# Tuning a nanobody against ferrous iron transport protein A

A tryptophan sits in a loop of ferrous iron transport protein A from Chloroflexota, offering a broad aromatic ring to a binding partner. That residue and its neighbors form the site for our 126-residue nanobody. Every structure and outcome here comes from computational modelling, and none has been tested in the lab.

Target sequence: MPHETRRSRLSRESAPQNENPSEQLLPLSELESGQQATFVELRGGWGMKGRITSLGFTPGVSILMIQNYGWGPLIVEVRGTRVALGRHEANRILVQRSPS

Starting nanobody: QVQLVESGGGLVQAGDSLRLSCAASGRTFSVDDYAWFRQAPGKEREFVAAINKAVDLLYYADSVRGRFTISKDNAKNTVNLRMNSLKSEDTAIYYCAAVRLVRVPGTTKLKPKYYWGQGTQVTVSS

Structure prediction before any mutation:
Amino acid sequence: MPHETRRSRLSRESAPQNENPSEQLLPLSELESGQQATFVELRGGWGMKGRITSLGFTPGVSILMIQNYGWGPLIVEVRGTRVALGRHEANRILVQRSPS
Amino acid sequence: QVQLVESGGGLVQAGDSLRLSCAASGRTFSVDDYAWFRQAPGKEREFVAAINKAVDLLYYADSVRGRFTISKDNAKNTVNLRMNSLKSEDTAIYYCAAVRLVRVPGTTKLKPKYYWGQGTQVTVSS
């Protein structure tokens, strides 16, 4: 019987399931076509921070995945503009999936 | 639906160029992307190049970037792959694909639906 207990914070009390997938971070490259997420942070890659920020990826911005086939580029919508990303860039962009 | 017919394959020597063509017909207005894939003997089918409806959204696999060029001729409704500096590693059956995003019922997810051509053989001898 699992009894693993965590001292979790109630940082998002508007969400009904605080410990469920809506709180999980995932790479943008794993967001499926049609799904929406919020930008959290860029991991690693000093050299691409300026590019990613200039494309509109700032903390809290909403991202809609337009096209992710699992191959080829990803196309996302950020701030009303469609942006093409390489998979390497998208692997470093952490997002929080929106419910629904 | 969408029908695709590839042509232009053949036997060439390393360093040669070759141009593949993919004629698309049927309900082409619903296609989101066209792509080329290839499959070498004993290997899985792999992505080569893609062109989105907007021609400024081109993408290439790392193994072919700088050597291959994808383009679309809207008047002829063809998708072309110009292959330069061919290597023996490029030997494969080349497939044209049309890709349409389709909603998964009862969700907000979209899944790709593929329409494939019959393939055209490219053989690069050293």
């Amino acid at each position: 019987m699992p009894h693993e207990t965590r001292r979790s914070r109630l940082s998002r009390e508007s969400a009904p399931q605080n410990e469920n997938p809506s709180e999980q971070l995932l790479p943008l490259s794993e967001l499926e076509s049609g799904q929406q997420a919020t930008f959290v942070e860029l991991r690693g890659g000093w050299g691409m921070k300026g590019r990613i920020t200039s494309l509109g990826f700032t903390p809290g911005v909403s991202i809609l995945m337009i096209q992710n086939y699992g191959w080829g580029p990803l196309i996302v919508e950020v701030r009303g503009t469609r942006v093409a990303l390489g998979r390497h860039e998208a692997n470093r962009i952490l997002v929080q999936r929106s419910p629904s | 639906q969408v029908q695709l017919v590839e042509s232009g394959g053949g036997l060439v020597q390393a360093g040669d160029s070759l141009r593949l063509s993919c004629a698309a017909s049927g309900r082409t207005f619903s296609v989101d992307d066209y792509a080329w894939f290839r499959q070498a003997p004993g290997k899985e089918r792999e992505f080569v190049a893609a062109i989105n409806k907007a021609v400024d959204l081109l993408y290439y696999a790392d193994s072919v970037r700088g050597r291959f060029t994808i383009s679309k001729d809207n008047a002829k409704n063809t998708v072309n792959l110009r292959m330069n500096s061919l290597k023996s590693e490029d030997t494969a059956i080349y497939y044209c694909a049309a890709v349409r995003l389709v909603r998964v019922p009862g969700t907000t997810k979209l899944k790709p639906k593929y329409y494939w051509g019959q393939g055209t053989q490219v053989t690069v001898s050293s």

Numbering runs sequentially along each chain, without an antibody scheme. The tryptophan is the target's Trp71, which shares its loop with Tyr69, Gly72 and Pro73. Nearby strands contribute Gly34, Gln35, Gln67, Ile75, Arg82 and Ala84, and another loop adds Glu32 and Ser33.

The starting binder surrounds Trp71 with side chains that include framework Phe37 and Phe47. Its CDR1 meets Tyr69, its CDR2 reaches Gln67 and Pro73, and its CDR3 stretches from Trp71 to Glu32. All substitutions are in the binder, and each candidate is compared with its parent, the best design up to that point.

1. D33T+Y114D is predicted to destabilize the complex. In the parent, CDR1 Asp33 hydrogen-bonds to the target's Tyr69 and rests against it, while CDR3 Tyr114 does the same with Trp71. The candidate has no reliable modelled pose, so its contacts are unknown. Both aromatic residues of the target have their partners changed at once, and this comparison cannot divide the blame. The parent stays.

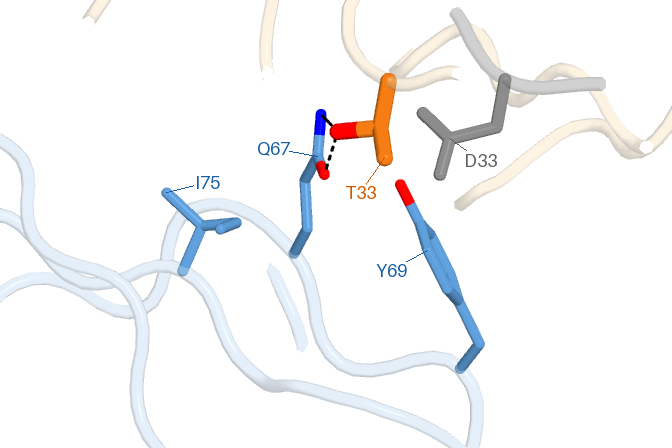
D33T near the target's Gln67, Tyr69 and Ile75, with the old side chain gray, the new one orange and target residues blue. These views use one predicted model apiece and draw its polar contacts as dashes; the text follows the consensus of the predictions, so the two can differ.

2. L110Y gives about the same predicted affinity. CDR3 Leu110 lies against the target's Ser33 and Gly34 and makes a backbone-to-backbone hydrogen bond with Ser33. Tyrosine keeps all of this, though the binder's Asp33 loses its hydrogen bond to Tyr69. A main-chain bond needs no particular side chain, which may explain the tolerance. Leucine is retained.

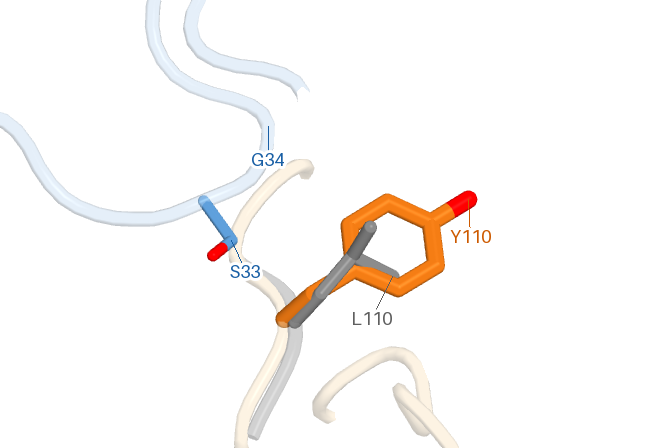
L110Y beside the target's Ser33 and Gly34.

3. For D33L, the predicted verdict is strongly destabilizing, and the candidate is dropped. Leucine cannot reproduce the side-chain hydrogen bond from CDR1 Asp33 to the target's Tyr69, and it adds nonpolar bulk. No dependable pose emerges, but a reasonable inference is that this spot prefers a small polar group.

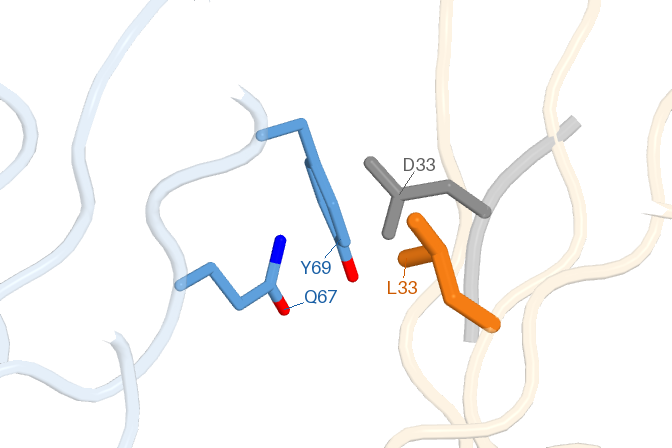
D33L with the target's Gln67 and Tyr69.

4. With Y59Q in place, the binder is expected to bind less well. CDR2 Tyr59 lies over the target's Gly72 and Pro73, and aromatic rings are good partners for proline. The glutamine version cannot be placed with confidence. Its flexible, polar side chain is probably a poor replacement for that flat surface, and tyrosine stays.

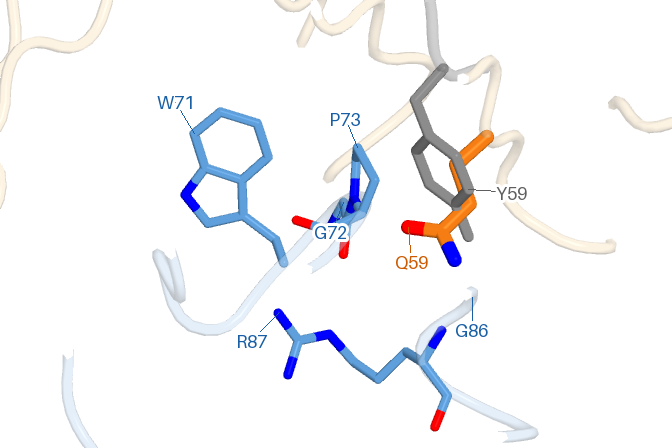
Y59Q near the target's Trp71, Gly72 and Pro73.

5. Introduced into the parent, D33Y greatly loosens predicted binding. CDR1 Asp33's hydrogen bond to the target's Tyr69 gives way to an uncertain pose. Tyrosine can form hydrogen bonds too, but its hydroxyl sits much farther from the backbone, so polarity alone seems insufficient here. The starting design remains the parent.

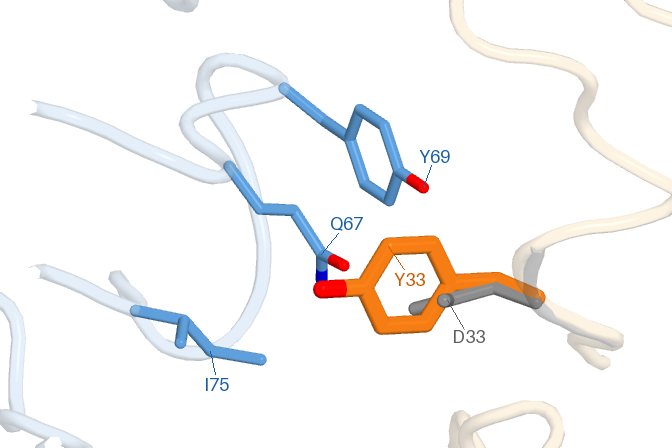
D33Y, laid onto the parent's pose, with the target's Gln67, Tyr69 and Ile75.

6. Set against the parent, V55I is predicted to bind more tightly. CDR2 Val55 has no consistent contact with the target, whereas isoleucine reaches the target's Ile75. The extra carbon appears to close a gap between two hydrophobic side chains while preserving valine's branched shape. This candidate becomes the parent.

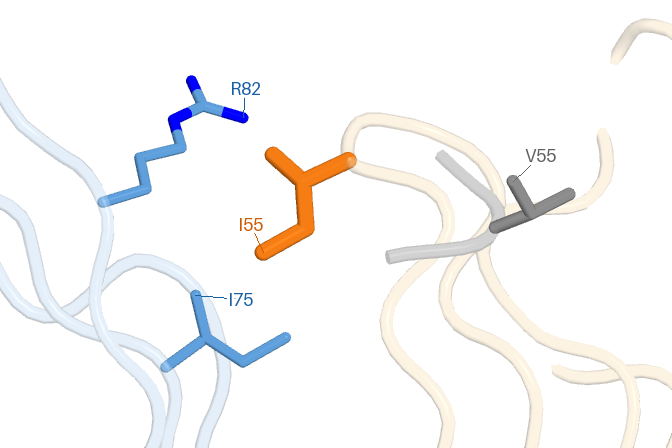
V55I with the target's Ile75 and Arg82, the old binder laid onto the new pose.

7. L110K stabilizes the modelled complex and is carried forward. In CDR3, lysine keeps leucine's backbone hydrogen bond and contact with the target's Ser33 but gives up Gly34. Elsewhere, the binder's Tyr59 gains contact with Trp71, and its Leu57 eases away from Ala84. These shifts do not clearly explain the gain. A positive charge may suit the neighborhood of the target's Glu32, although Lys110 shows no salt bridge.

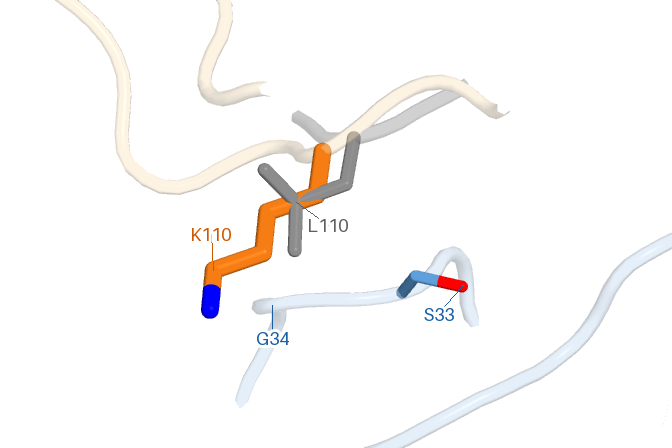
L110K beside the target's Ser33 and Gly34.

8. L101H+K111Y brings a large loss of predicted affinity. Both positions are in CDR3: the parent's Leu101 nestles against the target's Ser33, Gln67 and Tyr69, and its Lys111 forms a salt bridge with Glu32. The candidate swaps a hydrophobic side chain for a polar ring and removes a positive charge, leaving no trustworthy pose. Either change could be responsible, and neither is kept.

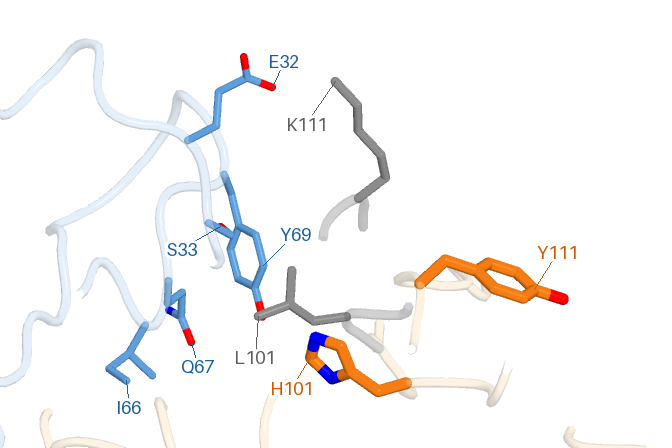
L101H+K111Y, laid onto the parent's pose, with the target's Glu32, Ser33, Gln67 and Tyr69.

9. Y114E is judged strongly destabilizing in the prediction. Like the tyrosine it replaces in CDR3, glutamate hydrogen-bonds to the target's Trp71, but it no longer lies against it. The binder's Ala35 picks up contact with Trp71 while Tyr59 loses it. Evidently the hydrogen bond is not enough: the tryptophan probably favors an aromatic neighbor over a charged one. Tyr114 stays.

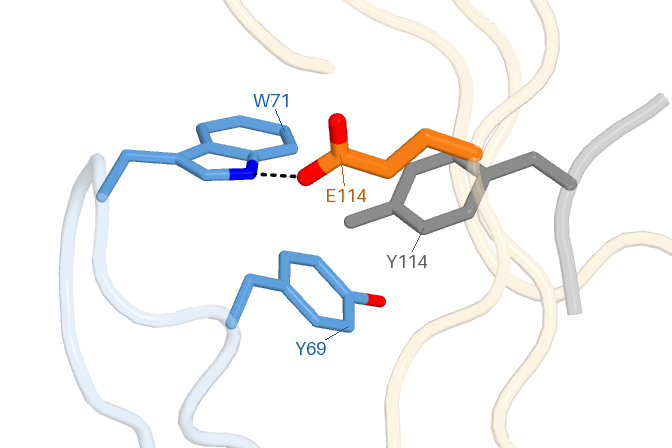
Y114E with the target's Tyr69 and Trp71.

10. Carrying L57F, the binder is predicted to hold the target more weakly. CDR2 Leu57 only grazes the target's Pro73 and Ala84, while phenylalanine makes firm contact with both. The contacts therefore do not account for the loss, a reminder that touching more of the target is not always an improvement. The parent is unchanged.

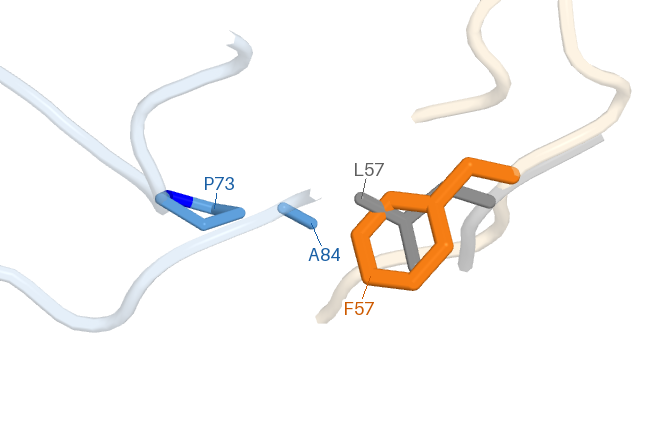
L57F beside the target's Pro73 and Ala84.

11. Built into the parent, T108H leaves predicted binding roughly where it was. CDR3 Thr108 merely brushes the target's Ser33, Gly34 and Gln35. Histidine instead leans on Ser100, the target's last residue. Chain ends are often mobile, so that contact may be worth little, and the substitution is not adopted.

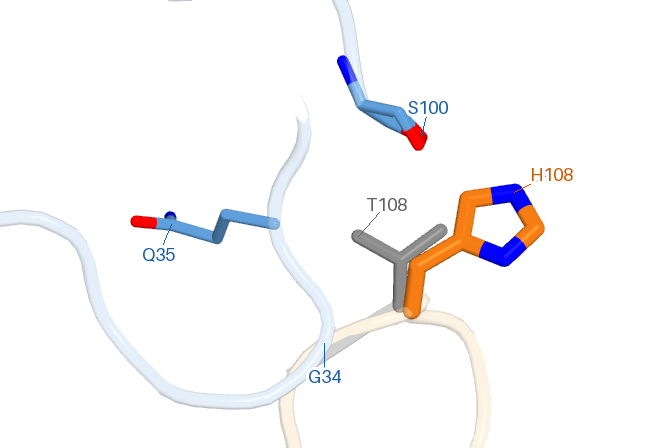
T108H with the target's Gly34, Gln35 and Ser100.

12. Compared with the parent, K110P is expected to bind far more weakly. CDR3 Lys110 touches the target's Ser33 and pairs with it through the backbone, as leucine and tyrosine both did. Proline lacks a backbone NH and restricts the shape of the loop, so it plausibly disrupts that pairing, though the pose is too uncertain to show it. Lysine stays.

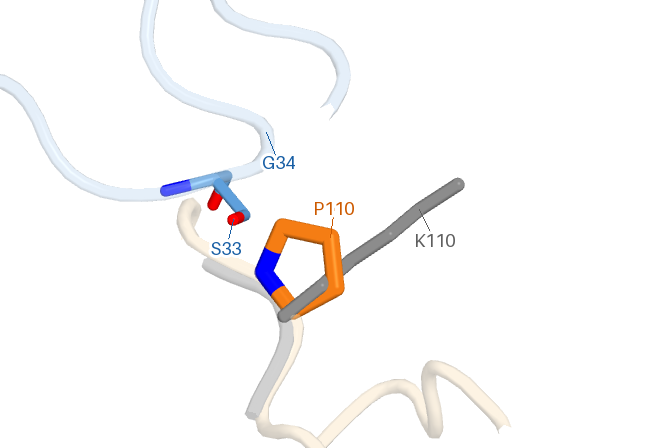
K110P, laid onto the parent's pose, with the target's Ser33 and Gly34.

13. L101S is predicted to destabilize the complex severely. Where CDR3 Leu101 spans the target's Ser33, Gln67 and Tyr69, serine just skims Tyr69. The binder's Lys111 also loses its salt bridge to Glu32, and a new contact between its Ala50 and Trp71 does not compensate. Leucine seems to fill a space that helps seat the rest of CDR3, and it is retained.

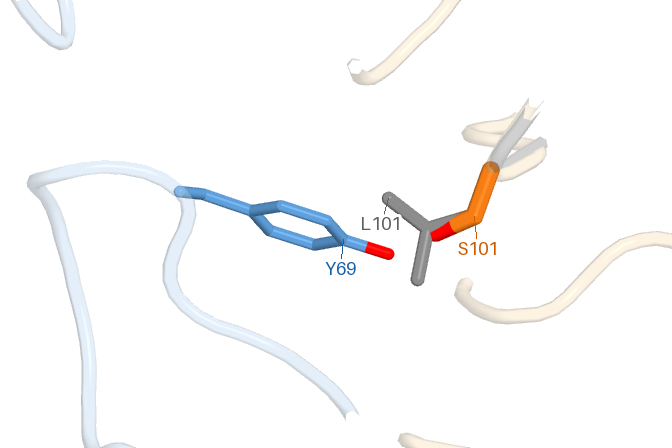
L101S near the target's Tyr69, the old binder laid onto the new pose.

14. N52F+K109R yields a gain in predicted affinity. CDR2 Asn52 hydrogen-bonds to the target's Gln67 and touches Ile75. Phenylalanine gives up that bond but settles among Tyr69, Trp71, Pro73 and Ile75, a largely hydrophobic patch. In CDR3, Arg109 preserves lysine's salt bridge with Glu32 and its contacts with Glu32 and Gln35. The binder's Ala54 gains contact with Ile75 and a backbone hydrogen bond to Arg82, while Tyr59 leaves Trp71. The visible changes cluster around Phe52, but neither substitution is tried alone, so the credit belongs to the pair. Both enter the parent.

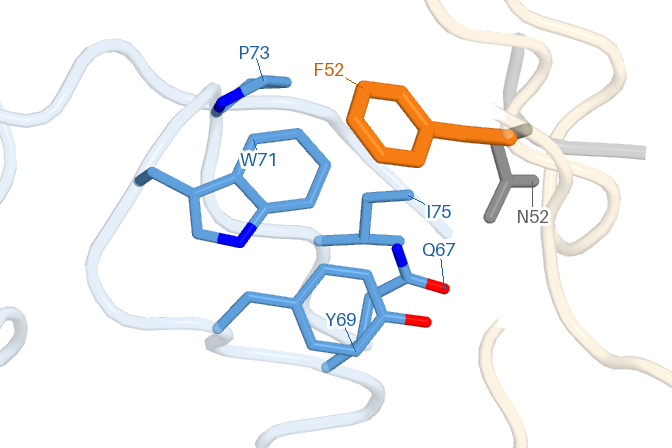
N52F among the target's Gln67, Tyr69, Trp71, Pro73 and Ile75.

15. For D33H+L101Y, the modelled verdict is a steep drop in binding. In this parent, CDR1 Asp33 hydrogen-bonds to the target's Gln67 as well as Tyr69, and CDR3 Leu101 touches those residues and Ser33. The candidate finds no convincing pose. Two rings aimed at the same patch may crowd it, but their effects cannot be separated. Both are discarded.

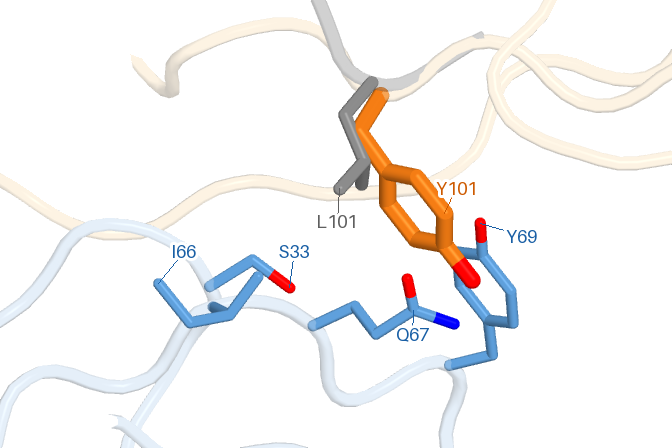
L101Y, laid onto the parent's pose, with the target's Ser33, Ile66, Gln67 and Tyr69.

16. With L101M, the binder is predicted to bind worse. Methionine keeps this CDR3 position in contact with the target's Tyr69 but loses Ser33 and Gln67. A new hydrogen bond from the binder's Thr108 to the backbone of Gly34 fails to make up the difference. The penalty is milder than serine's, suggesting that hydrophobic bulk helps and that leucine's branched shape fits better. Leu101 remains.

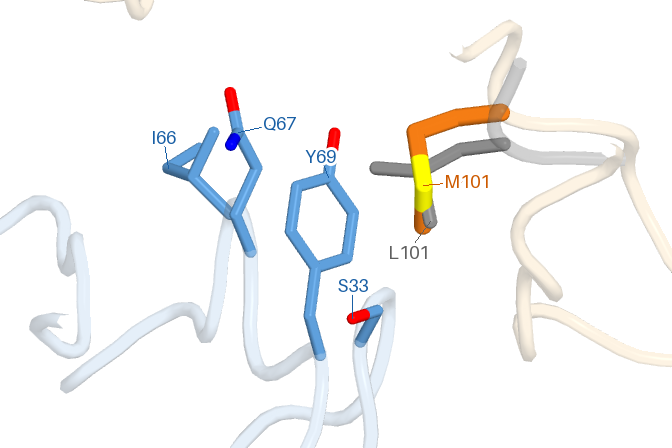
L101M with the target's Ser33, Ile66, Gln67 and Tyr69.

17. Added to the parent, D33E sharply weakens predicted binding. Glutamate has the same charge as CDR1 Asp33 and only one more methylene, yet the arrangement with hydrogen bonds to the target's Gln67 and Tyr69 gives way to an unreliable pose. Reach appears to matter more than charge here. The parent stands.

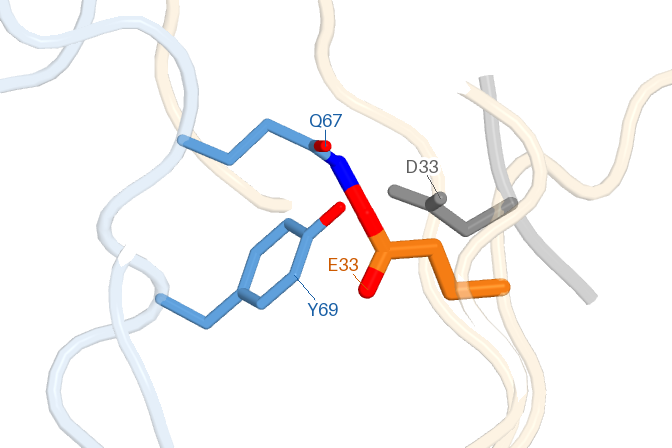
D33E, laid near the target's Gln67 and Tyr69.

18. Versus the parent, D33T is predicted to bind more tightly, and it is kept. In CDR1, threonine maintains aspartate's hydrogen bond and contact with the target's Tyr69. The bond to Gln67 goes, and the binder's Phe52 now touches that residue. A short, neutral hydrogen-bonding side chain may sit more comfortably in this increasingly hydrophobic setting. The result casts suspicion on Y114D in candidate 1, although the parent has changed since then.

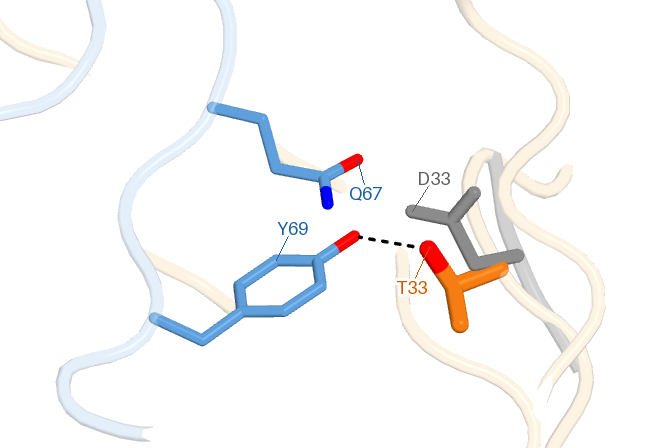
D33T with the target's Gln67 and Tyr69, the old binder laid onto the new pose.

The best design overall is candidate 18, which carries D33T+N52F+V55I+K109R+L110K. It is predicted to bind far better than the starting nanobody, and its interface is modelled with confidence.

Final nanobody: QVQLVESGGGLVQAGDSLRLSCAASGRTFSVDTYAWFRQAPGKEREFVAAIFKAIDLLYYADSVRGRFTISKDNAKNTVNLRMNSLKSEDTAIYYCAAVRLVRVPGTTRKKPKYYWGQGTQVTVSS

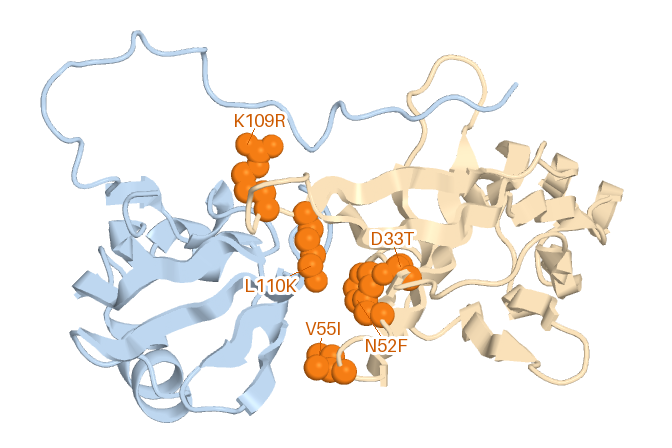
The final complex, with the target pale blue, the binder pale orange and side chains that differ from the start shown as orange spheres.

So what does this target want? Around its Trp71 and Pro73, the predictions favor aromatic side chains. The binder's Phe37, Phe47 and Phe52 contact the tryptophan, Tyr114 hydrogen-bonds to it, and Tyr59 covers Gly72 and Pro73. Isoleucine at binder position 55 extends this hydrophobic surface to the target's Ile75. Glutamate at 114, glutamine at 59 and phenylalanine at 57 are all disfavored.

Near the target's Gln67 and Tyr69, the predictions favor a precise fit. Binder position 33 needs a short hydrogen-bonding side chain, preferably threonine in the final setting, while leucine, tyrosine and glutamate fare very badly. Position 101 does best with leucine, losing ground with methionine and much more with serine.

At the target's Glu32 and Ser33, the favored design brings positive charge and an available backbone. The binder's Arg109 and Lys111 form salt bridges with Glu32, though neither one's contribution is isolated. Position 110 pairs with the Ser33 backbone and accepts several side chains, with lysine the best of those tried and proline the one to avoid.